# Designing a nanobody against the mRNA interferase YafQ

YafQ is a bacterial mRNA interferase, a toxin that cleaves messenger RNA.

The target sequence is: MRITDTQATKLFLYITMLLKNEALPKIARDHSLQGEWIDFREFHIGGDTLVIYKTNDQNVYLARVGSHAQLFK

The starting nanobody is: ELQLVESGGGLVQAGGSLTVSCAASGDNFGIFLMGWSRQAPGKERELVAEIILKAIKIYADTVKGRFTISRDNAKNTLYLQMNSLKPEDTAMYYCAAIALRGPIVSRHWGQGTQVTVSG

Co-folded model of the target and the binder:
């Protein structure tokens, strides 16, 4: 999947904030997921593109990047 | 494993200048942030400067105008030029990087280099 330069900037900024233990901005709509993704969270990087991830104290694991339709079929 | 090795620390008089360096080595890492933090005895580690991707530079207010961060991407080497040094700049200076390997993004730290400003 190709993302725009603006989306890439948001992606790296948000990952950096997570690793620094900082809250993501409201526009990222960061929240926990349910069902098969119960241990994961998502944030949005603009447009219809979101990132499914989980963290421990030292790492961010990037599970999926895509549109809502692509990720939740 | 990504390794960060700092060098260039030492003793310098107040008002003087010093450059510290950080060499990054490791296979299959995409480094998108490098930076410097410092820790004086009895204090918490504080951000000094960072460079995001290849161009966005961020400085702590206490060092703006005196310190310059730069990165040689071909050598994976980070620099901090420190001018107009003050005794308050005395600290262990740590290199940090945020890097992607596979699906995992992590922060990595070096061992540090001591900068001591006398006078």
């Amino acid at each position: 999947m190709r993302i725009t330069d603006t989306q890439a900037t948001k992606l790296f900024l948000y990952i950096t904030m997570l690793l620094k233990n900082e809250a993501l901005p409201k526009i990222a709509r960061d929240h926990s997921l349910q069902g098969e993704w119960i241990d994961f969270r998502e944030f949005h990087i603009g447009g219809d593109t979101l990132v499914i991830y989980k963290t421990n104290d030292q790492n961010v694991y990037l599970a999926r990047v895509g549109s809502h339709a692509q990720l939740f079929k | 494993e990504l390794q960060l090795v700092e060098s260039g620390g030492g003793l310098v008089q107040a008002g003087g200048s010093l450059t510290v360096s950080c060499a990054a080595s490791g296979d299959n890492f995409g480094i998108f942030l490098m930076g410097w933090s410092r820790q004086a005895p009895g204090k918490e580690r504080e951000l000094v400067a960072e460079i995001i991707l290849k161009a966005i530079k961020i400085y702590a207010d206490t060092v703006k105008g005196r310190f310059t961060i730069s990165r040689d991407n071909a050598k994976n080497t980070l620099y901090l030029q420190m001018n107009s040094l003050k005794p308050e700049d005395t600290a262990m200076y740590y290199c940090a990087a945020i890097a992607l390997r596979g699906p995992i993004v992590s922060r990595h730290w070096g061992q540090g280099t001591q900068v001591t400003v006398s006078g």

The site on YafQ has a helical part (T9, F12, L13, I15, T16, L19 and K20) and a strand (N59, V60, Y61 and L62), preceded by the loop residue Q58. All three of the nanobody's binding loops, CDR1 to CDR3, meet the helical part, and CDR3 also pairs with the strand through backbone hydrogen bonds. Numbering is sequential along each chain and follows no antibody scheme.

The complexes described here are computed models, and every binding outcome is a prediction drawn from them. Each trial is compared with the working design, the best one so far.

1. F32N replaces a CDR1 phenylalanine that rests against target F12 with asparagine. Predicted affinity is far lower, and the nanobody can no longer be placed reliably on the target. A small, polar amide is probably a poor partner for the aromatic ring of F12.

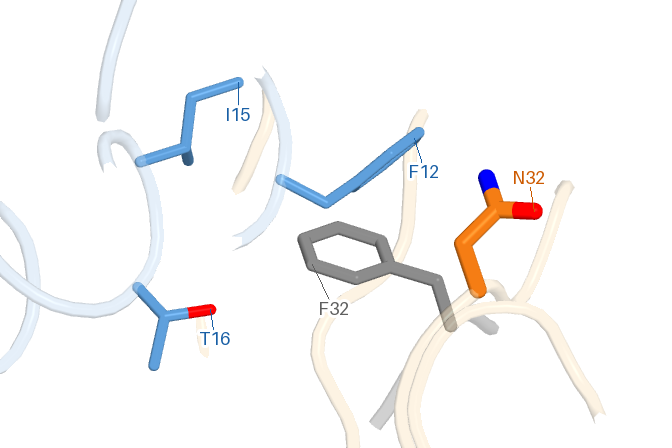
Binder substitution F32N is shown with target F12, I15 and T16, the old side chain in gray, the new one in orange and the target residues in blue. In every panel, a dashed line is a polar contact in that particular model; some don't hold up in repeat predictions, and the text doesn't count them.

2. R107E reverses the charge of a CDR3 arginine that only grazes target L19, K20 and Q58. The result is a large predicted loss, with no dependable model of the complex. The contacts do not explain this, since a glutamate near target K20 might have seemed favorable.

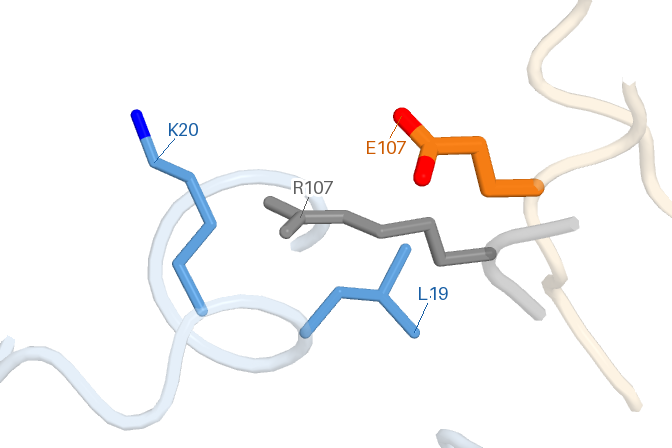
Binder substitution R107E is shown beside target L19 and K20.

3. L53T puts threonine in place of a CDR2 leucine that lies against target F12. Predicted affinity falls steeply, and the binding geometry becomes uncertain. The shorter, more polar threonine likely cannot cover the ring as leucine does.

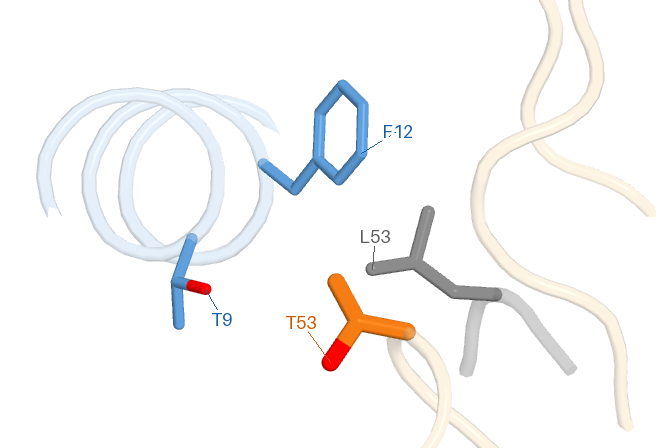
Binder substitution L53T appears with target T9 and F12.

4. F32I exchanges the CDR1 phenylalanine on target F12 for isoleucine. Predicted affinity is higher, and F32I enters the working design. The isoleucine keeps the F12 contact, while binder I52 gains one with target L13. A more compact hydrophobic residue may let the neighboring loop settle closer to the helix.

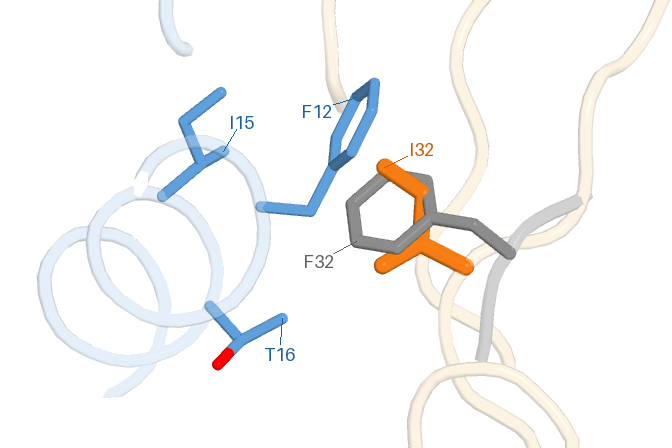
Binder substitution F32I is shown with target F12, I15 and T16.

5. V105A trims a CDR3 valine that contacts target I15 and L19 and shares a backbone hydrogen bond with target V60. This brings a predicted gain, and V105A is kept. Alanine retains the backbone bond but gives up the side-chain packing, and binder S106 loses its hydrogen bond to target N59. Lost contacts do not account for a gain, though a smaller residue might ease the fit of CDR3 along the strand.

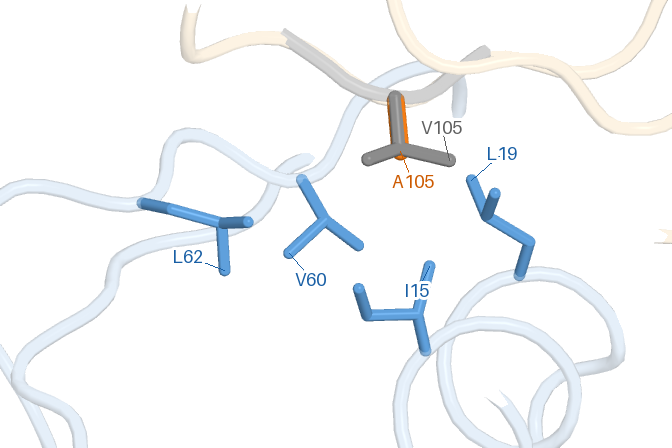
Binder substitution V105A appears among target I15, L19, V60 and L62.

6. I52F introduces phenylalanine in CDR2, where the isoleucine now only brushes target L13, T16 and K20. Predicted affinity rises, and the working design takes on I52F. The ring packs against target F12, L13 and T16, although binder L53 loses a contact with L13. The broader side chain probably spans helical surface that isoleucine could scarcely reach.

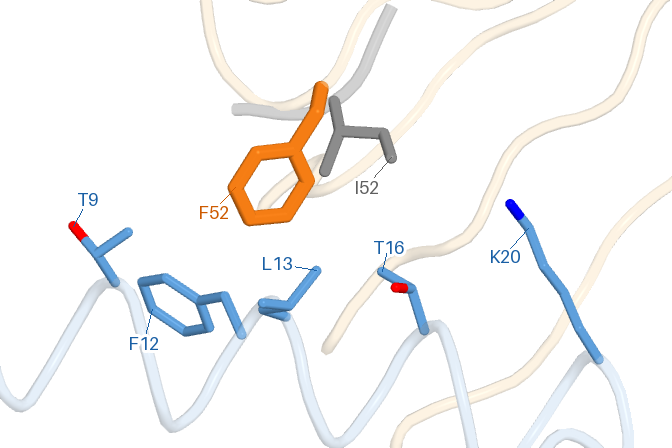
Binder substitution I52F is shown with target T9, F12, L13, T16 and K20.

7. P103A replaces a CDR3 proline that sits against target Y61 and makes a backbone hydrogen bond with target L62. Predicted affinity is essentially unchanged, so proline stays. Alanine makes both contacts, which suggests that neither depends on the proline ring.

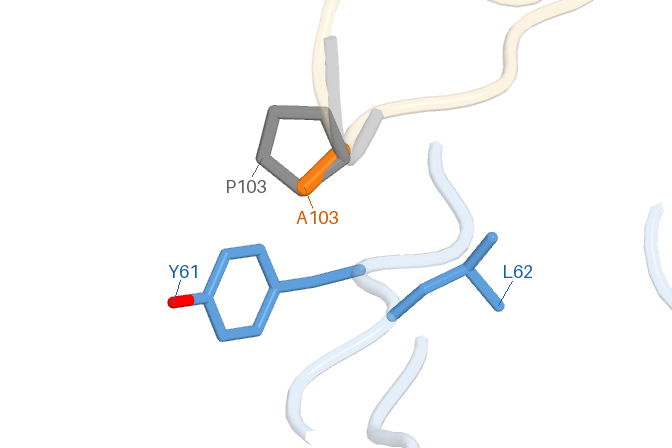
Binder substitution P103A appears beside target Y61 and L62.

8. E50W puts tryptophan in place of the CDR2 glutamate that forms a salt bridge with target K20. A large predicted loss follows, and the model yields no trustworthy arrangement of the two proteins. Removing the charge pair, adding a bulky ring, or both could be responsible.

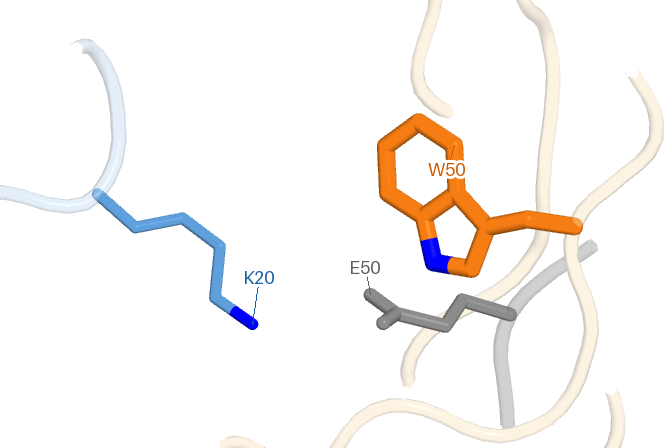
Binder substitution E50W is shown with target K20.

9. R107Q gives a neutral amide to the CDR3 position where arginine skims target L19, K20 and Q58. Predicted affinity holds steady, and arginine remains. Glutamine still lightly touches L19 and Q58. The positive charge thus seems dispensable, and the loss in trial 2 more likely comes from introducing glutamate than from removing arginine.

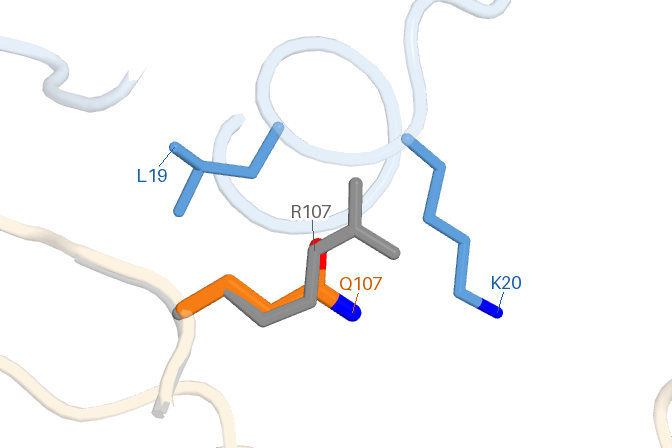
Binder substitution R107Q appears with target L19 and K20.

10. I104V shortens a CDR3 isoleucine that leans on target N59. There is no clear predicted gain or loss, and the substitution is not adopted. Valine also reaches N59, so the extra carbon of isoleucine apparently adds little.

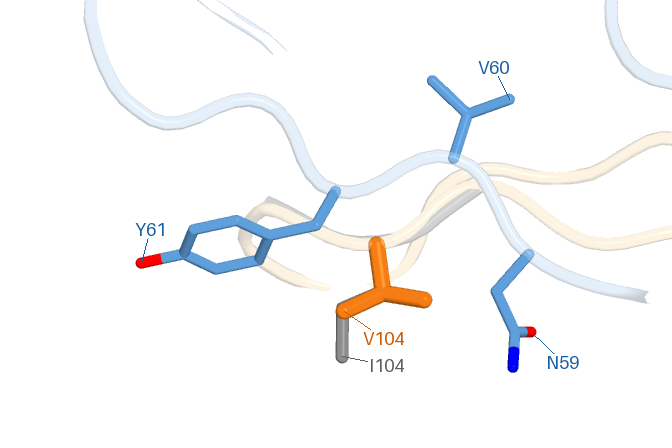
Binder substitution I104V is shown alongside target N59, V60 and Y61.

11. F52Y adds a hydroxyl to the CDR2 ring that covers target F12, L13 and T16. Predicted affinity is lower, so phenylalanine stays. Tyrosine keeps that packing and adds hydrogen bonds to the backbone of target T9 and L13. These bonds may fail to repay the cost of taking the hydroxyl out of water.

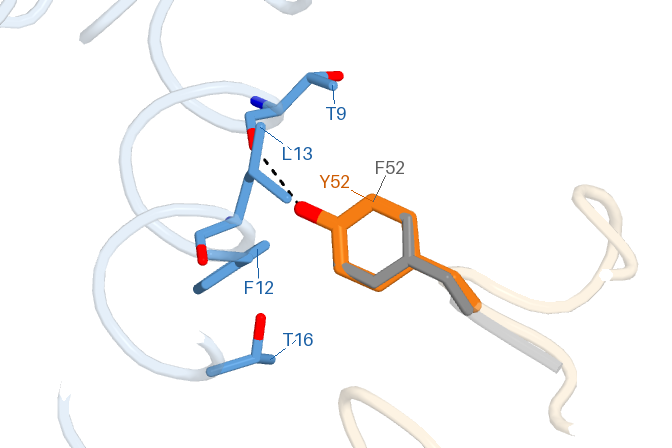
Binder substitution F52Y appears with target T9, F12, L13 and T16.

12. S106N places asparagine at a CDR3 serine in marginal contact with target L19, Q58 and N59. Predicted affinity is about the same, and serine is retained. Asparagine packs against N59 and hydrogen-bonds to it, perhaps merely replacing equally good bonds to water.

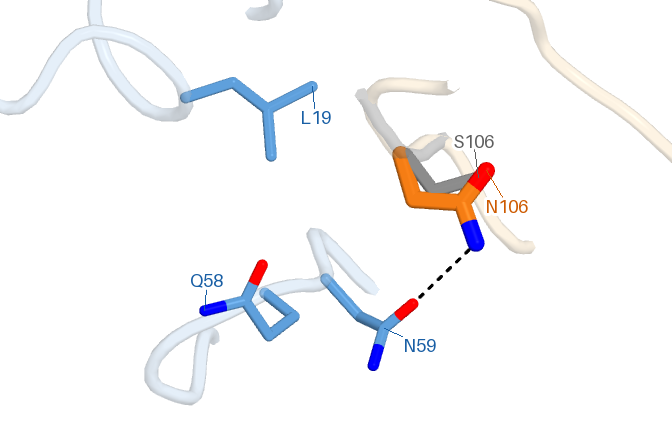
Binder substitution S106N is shown near target L19, Q58 and N59.

13. I32Y substitutes tyrosine for the CDR1 isoleucine, which by now contacts target F12, I15 and T16. Little changes in predicted affinity, and isoleucine stays. Tyrosine packs against F12 and hydrogen-bonds to its backbone and to T16. Binder L100 gains contact with target F12, and binder R107 presses against target K20, bringing like charges close. Binder L33 and F52 both lose their packing with target T16. These changes plausibly cancel.

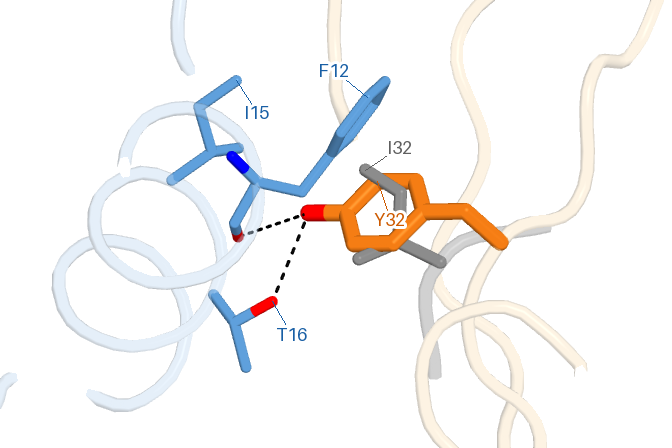
Binder substitution I32Y appears with target F12, I15 and T16.

14. S106Y brings a large ring to the CDR3 position where serine grazes target L19, Q58 and N59. The outcome is a predicted loss, and the substitution is dropped. Tyrosine touches those residues just as faintly, although binder L100 gains a contact with target L62. The contacts offer no clear cause, but a rigid ring may be awkward to accommodate here.

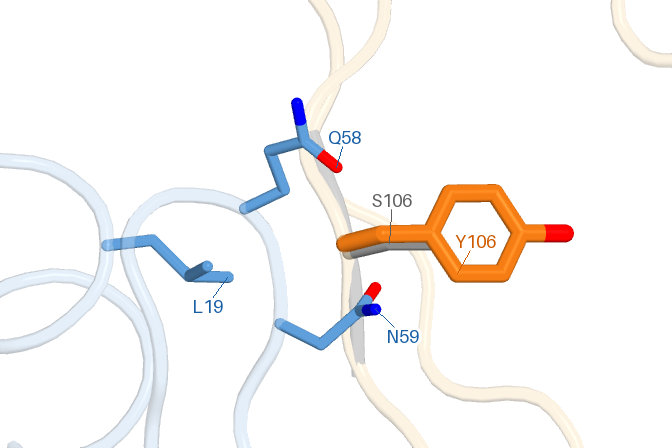
Binder substitution S106Y is shown with target L19, Q58 and N59.

15. I98Y enlarges a CDR3 isoleucine that rests on target T16 and L19. Predicted affinity stays level, leaving the working design as it is. Tyrosine keeps both contacts and extends to target K20, while binder F52 loses its packing with target T16. One contact seems to be traded for another.

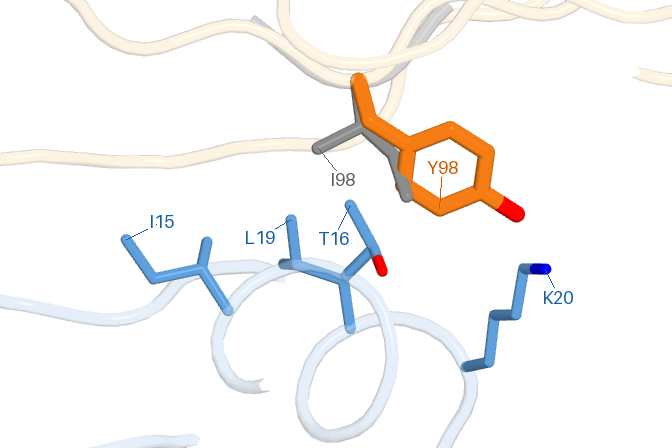
Binder substitution I98Y appears beside target I15, T16, L19 and K20.

16. F52M exchanges the CDR2 ring lying across target F12, L13 and T16 for methionine. Predicted affinity drops, and phenylalanine is kept. Methionine packs only against L13. Hydrophobic character alone appears insufficient, probably because a narrow, flexible chain covers less of the helix than a flat ring.

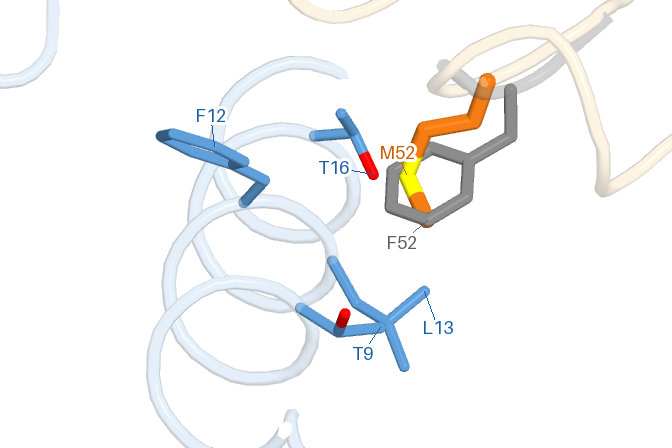
Binder substitution F52M is shown with target T9, F12, L13 and T16.

17. S106R puts arginine at the CDR3 serine that lightly touches target L19, Q58 and N59. Predicted affinity is comparable, so serine remains. Like asparagine, arginine packs against N59 and hydrogen-bonds to it. That so long a residue is tolerated suggests that shape, more than size, counts against tyrosine here.

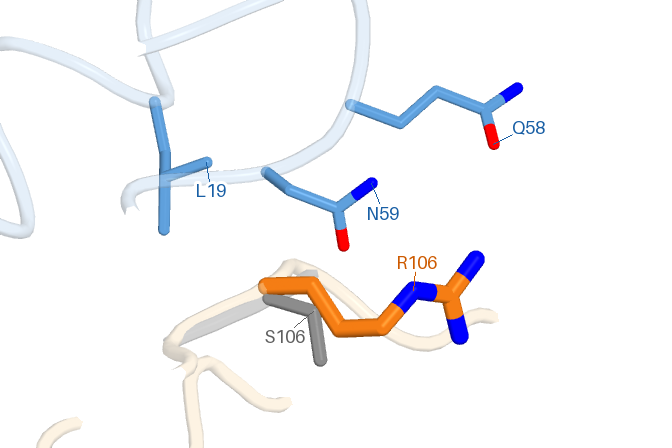
Binder substitution S106R appears near target L19, Q58 and N59.

18. I104M replaces the CDR3 isoleucine next to target N59 with unbranched methionine. No appreciable change in affinity is predicted, and isoleucine stays. Methionine contacts target Y61 as well as N59. With valine also neutral, the position seems fairly indifferent to the shape of a medium-sized hydrophobic residue.

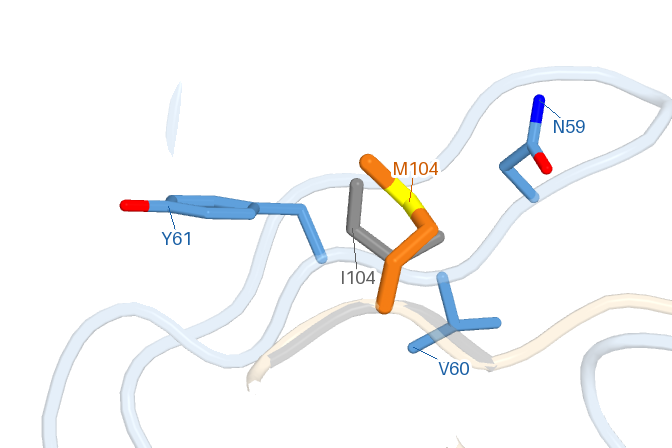
Binder substitution I104M is shown alongside target N59, V60 and Y61.

19. L100P introduces proline at a CDR3 leucine that has only glancing contact with target F12 and L62. Predicted affinity is much lower, and leucine is retained. Proline makes no consistent contact with the target, although binder I104 gains packing with target Y61 and binder S106 a hydrogen bond to target N59. Because leucine touches so little, the likelier cause is that proline's restricted backbone alters the shape of the loop.

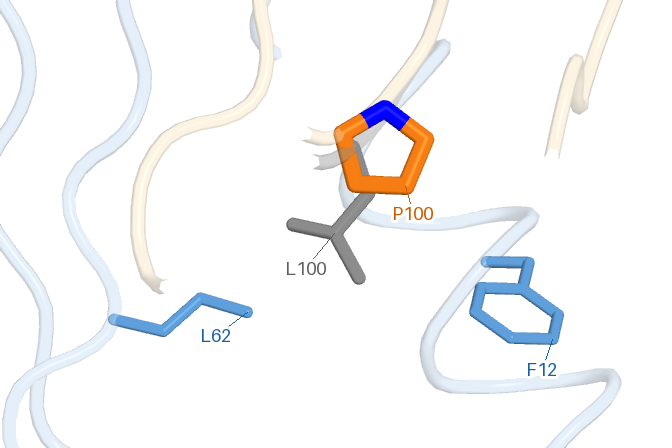
Binder substitution L100P appears with target F12 and L62.

The best design overall is the working design reached in trial 6, carrying F32I, V105A and I52F. Its predicted affinity is far higher than that of the starting nanobody, and its interface is modeled with confidence.

Its sequence is: ELQLVESGGGLVQAGGSLTVSCAASGDNFGIILMGWSRQAPGKERELVAEIFLKAIKIYADTVKGRFTISRDNAKNTLYLQMNSLKPEDTAMYYCAAIALRGPIASRHWGQGTQVTVSG

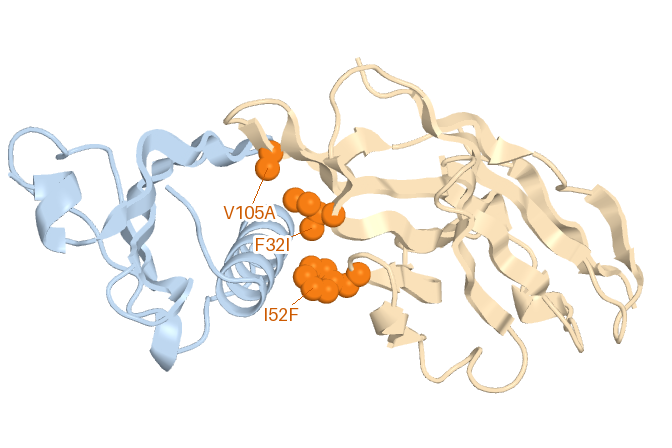
The whole final complex is shown with the target in pale blue, the binder in pale orange and the side chains that differ from the start as orange spheres.

Against the YafQ helix, the predictions favor hydrophobic cover for target F12, L13 and T16. On the binder, that means isoleucine at position 32 (tyrosine does about as well), phenylalanine at 52 and leucine at 53. Binder L33 and I98 add packing around target T16, with tyrosine tolerated at 98, and binder E50 supplies a salt bridge to target K20.

Along the strand, the favored designs pair the backbone of binder positions 103 and 105 with target L62 and V60. Alanine is preferred to valine at 105, while positions 103, 104, 106 and 107 each accept some substitutions without a predicted gain, even where contacts are added.

The predictions argue against small polar residues at binder positions 32 and 53, tyrosine or methionine at 52, and tryptophan at 50. They also disfavor proline at 100, tyrosine at 106 and glutamate at 107, even though the residues these replace hardly touch the target.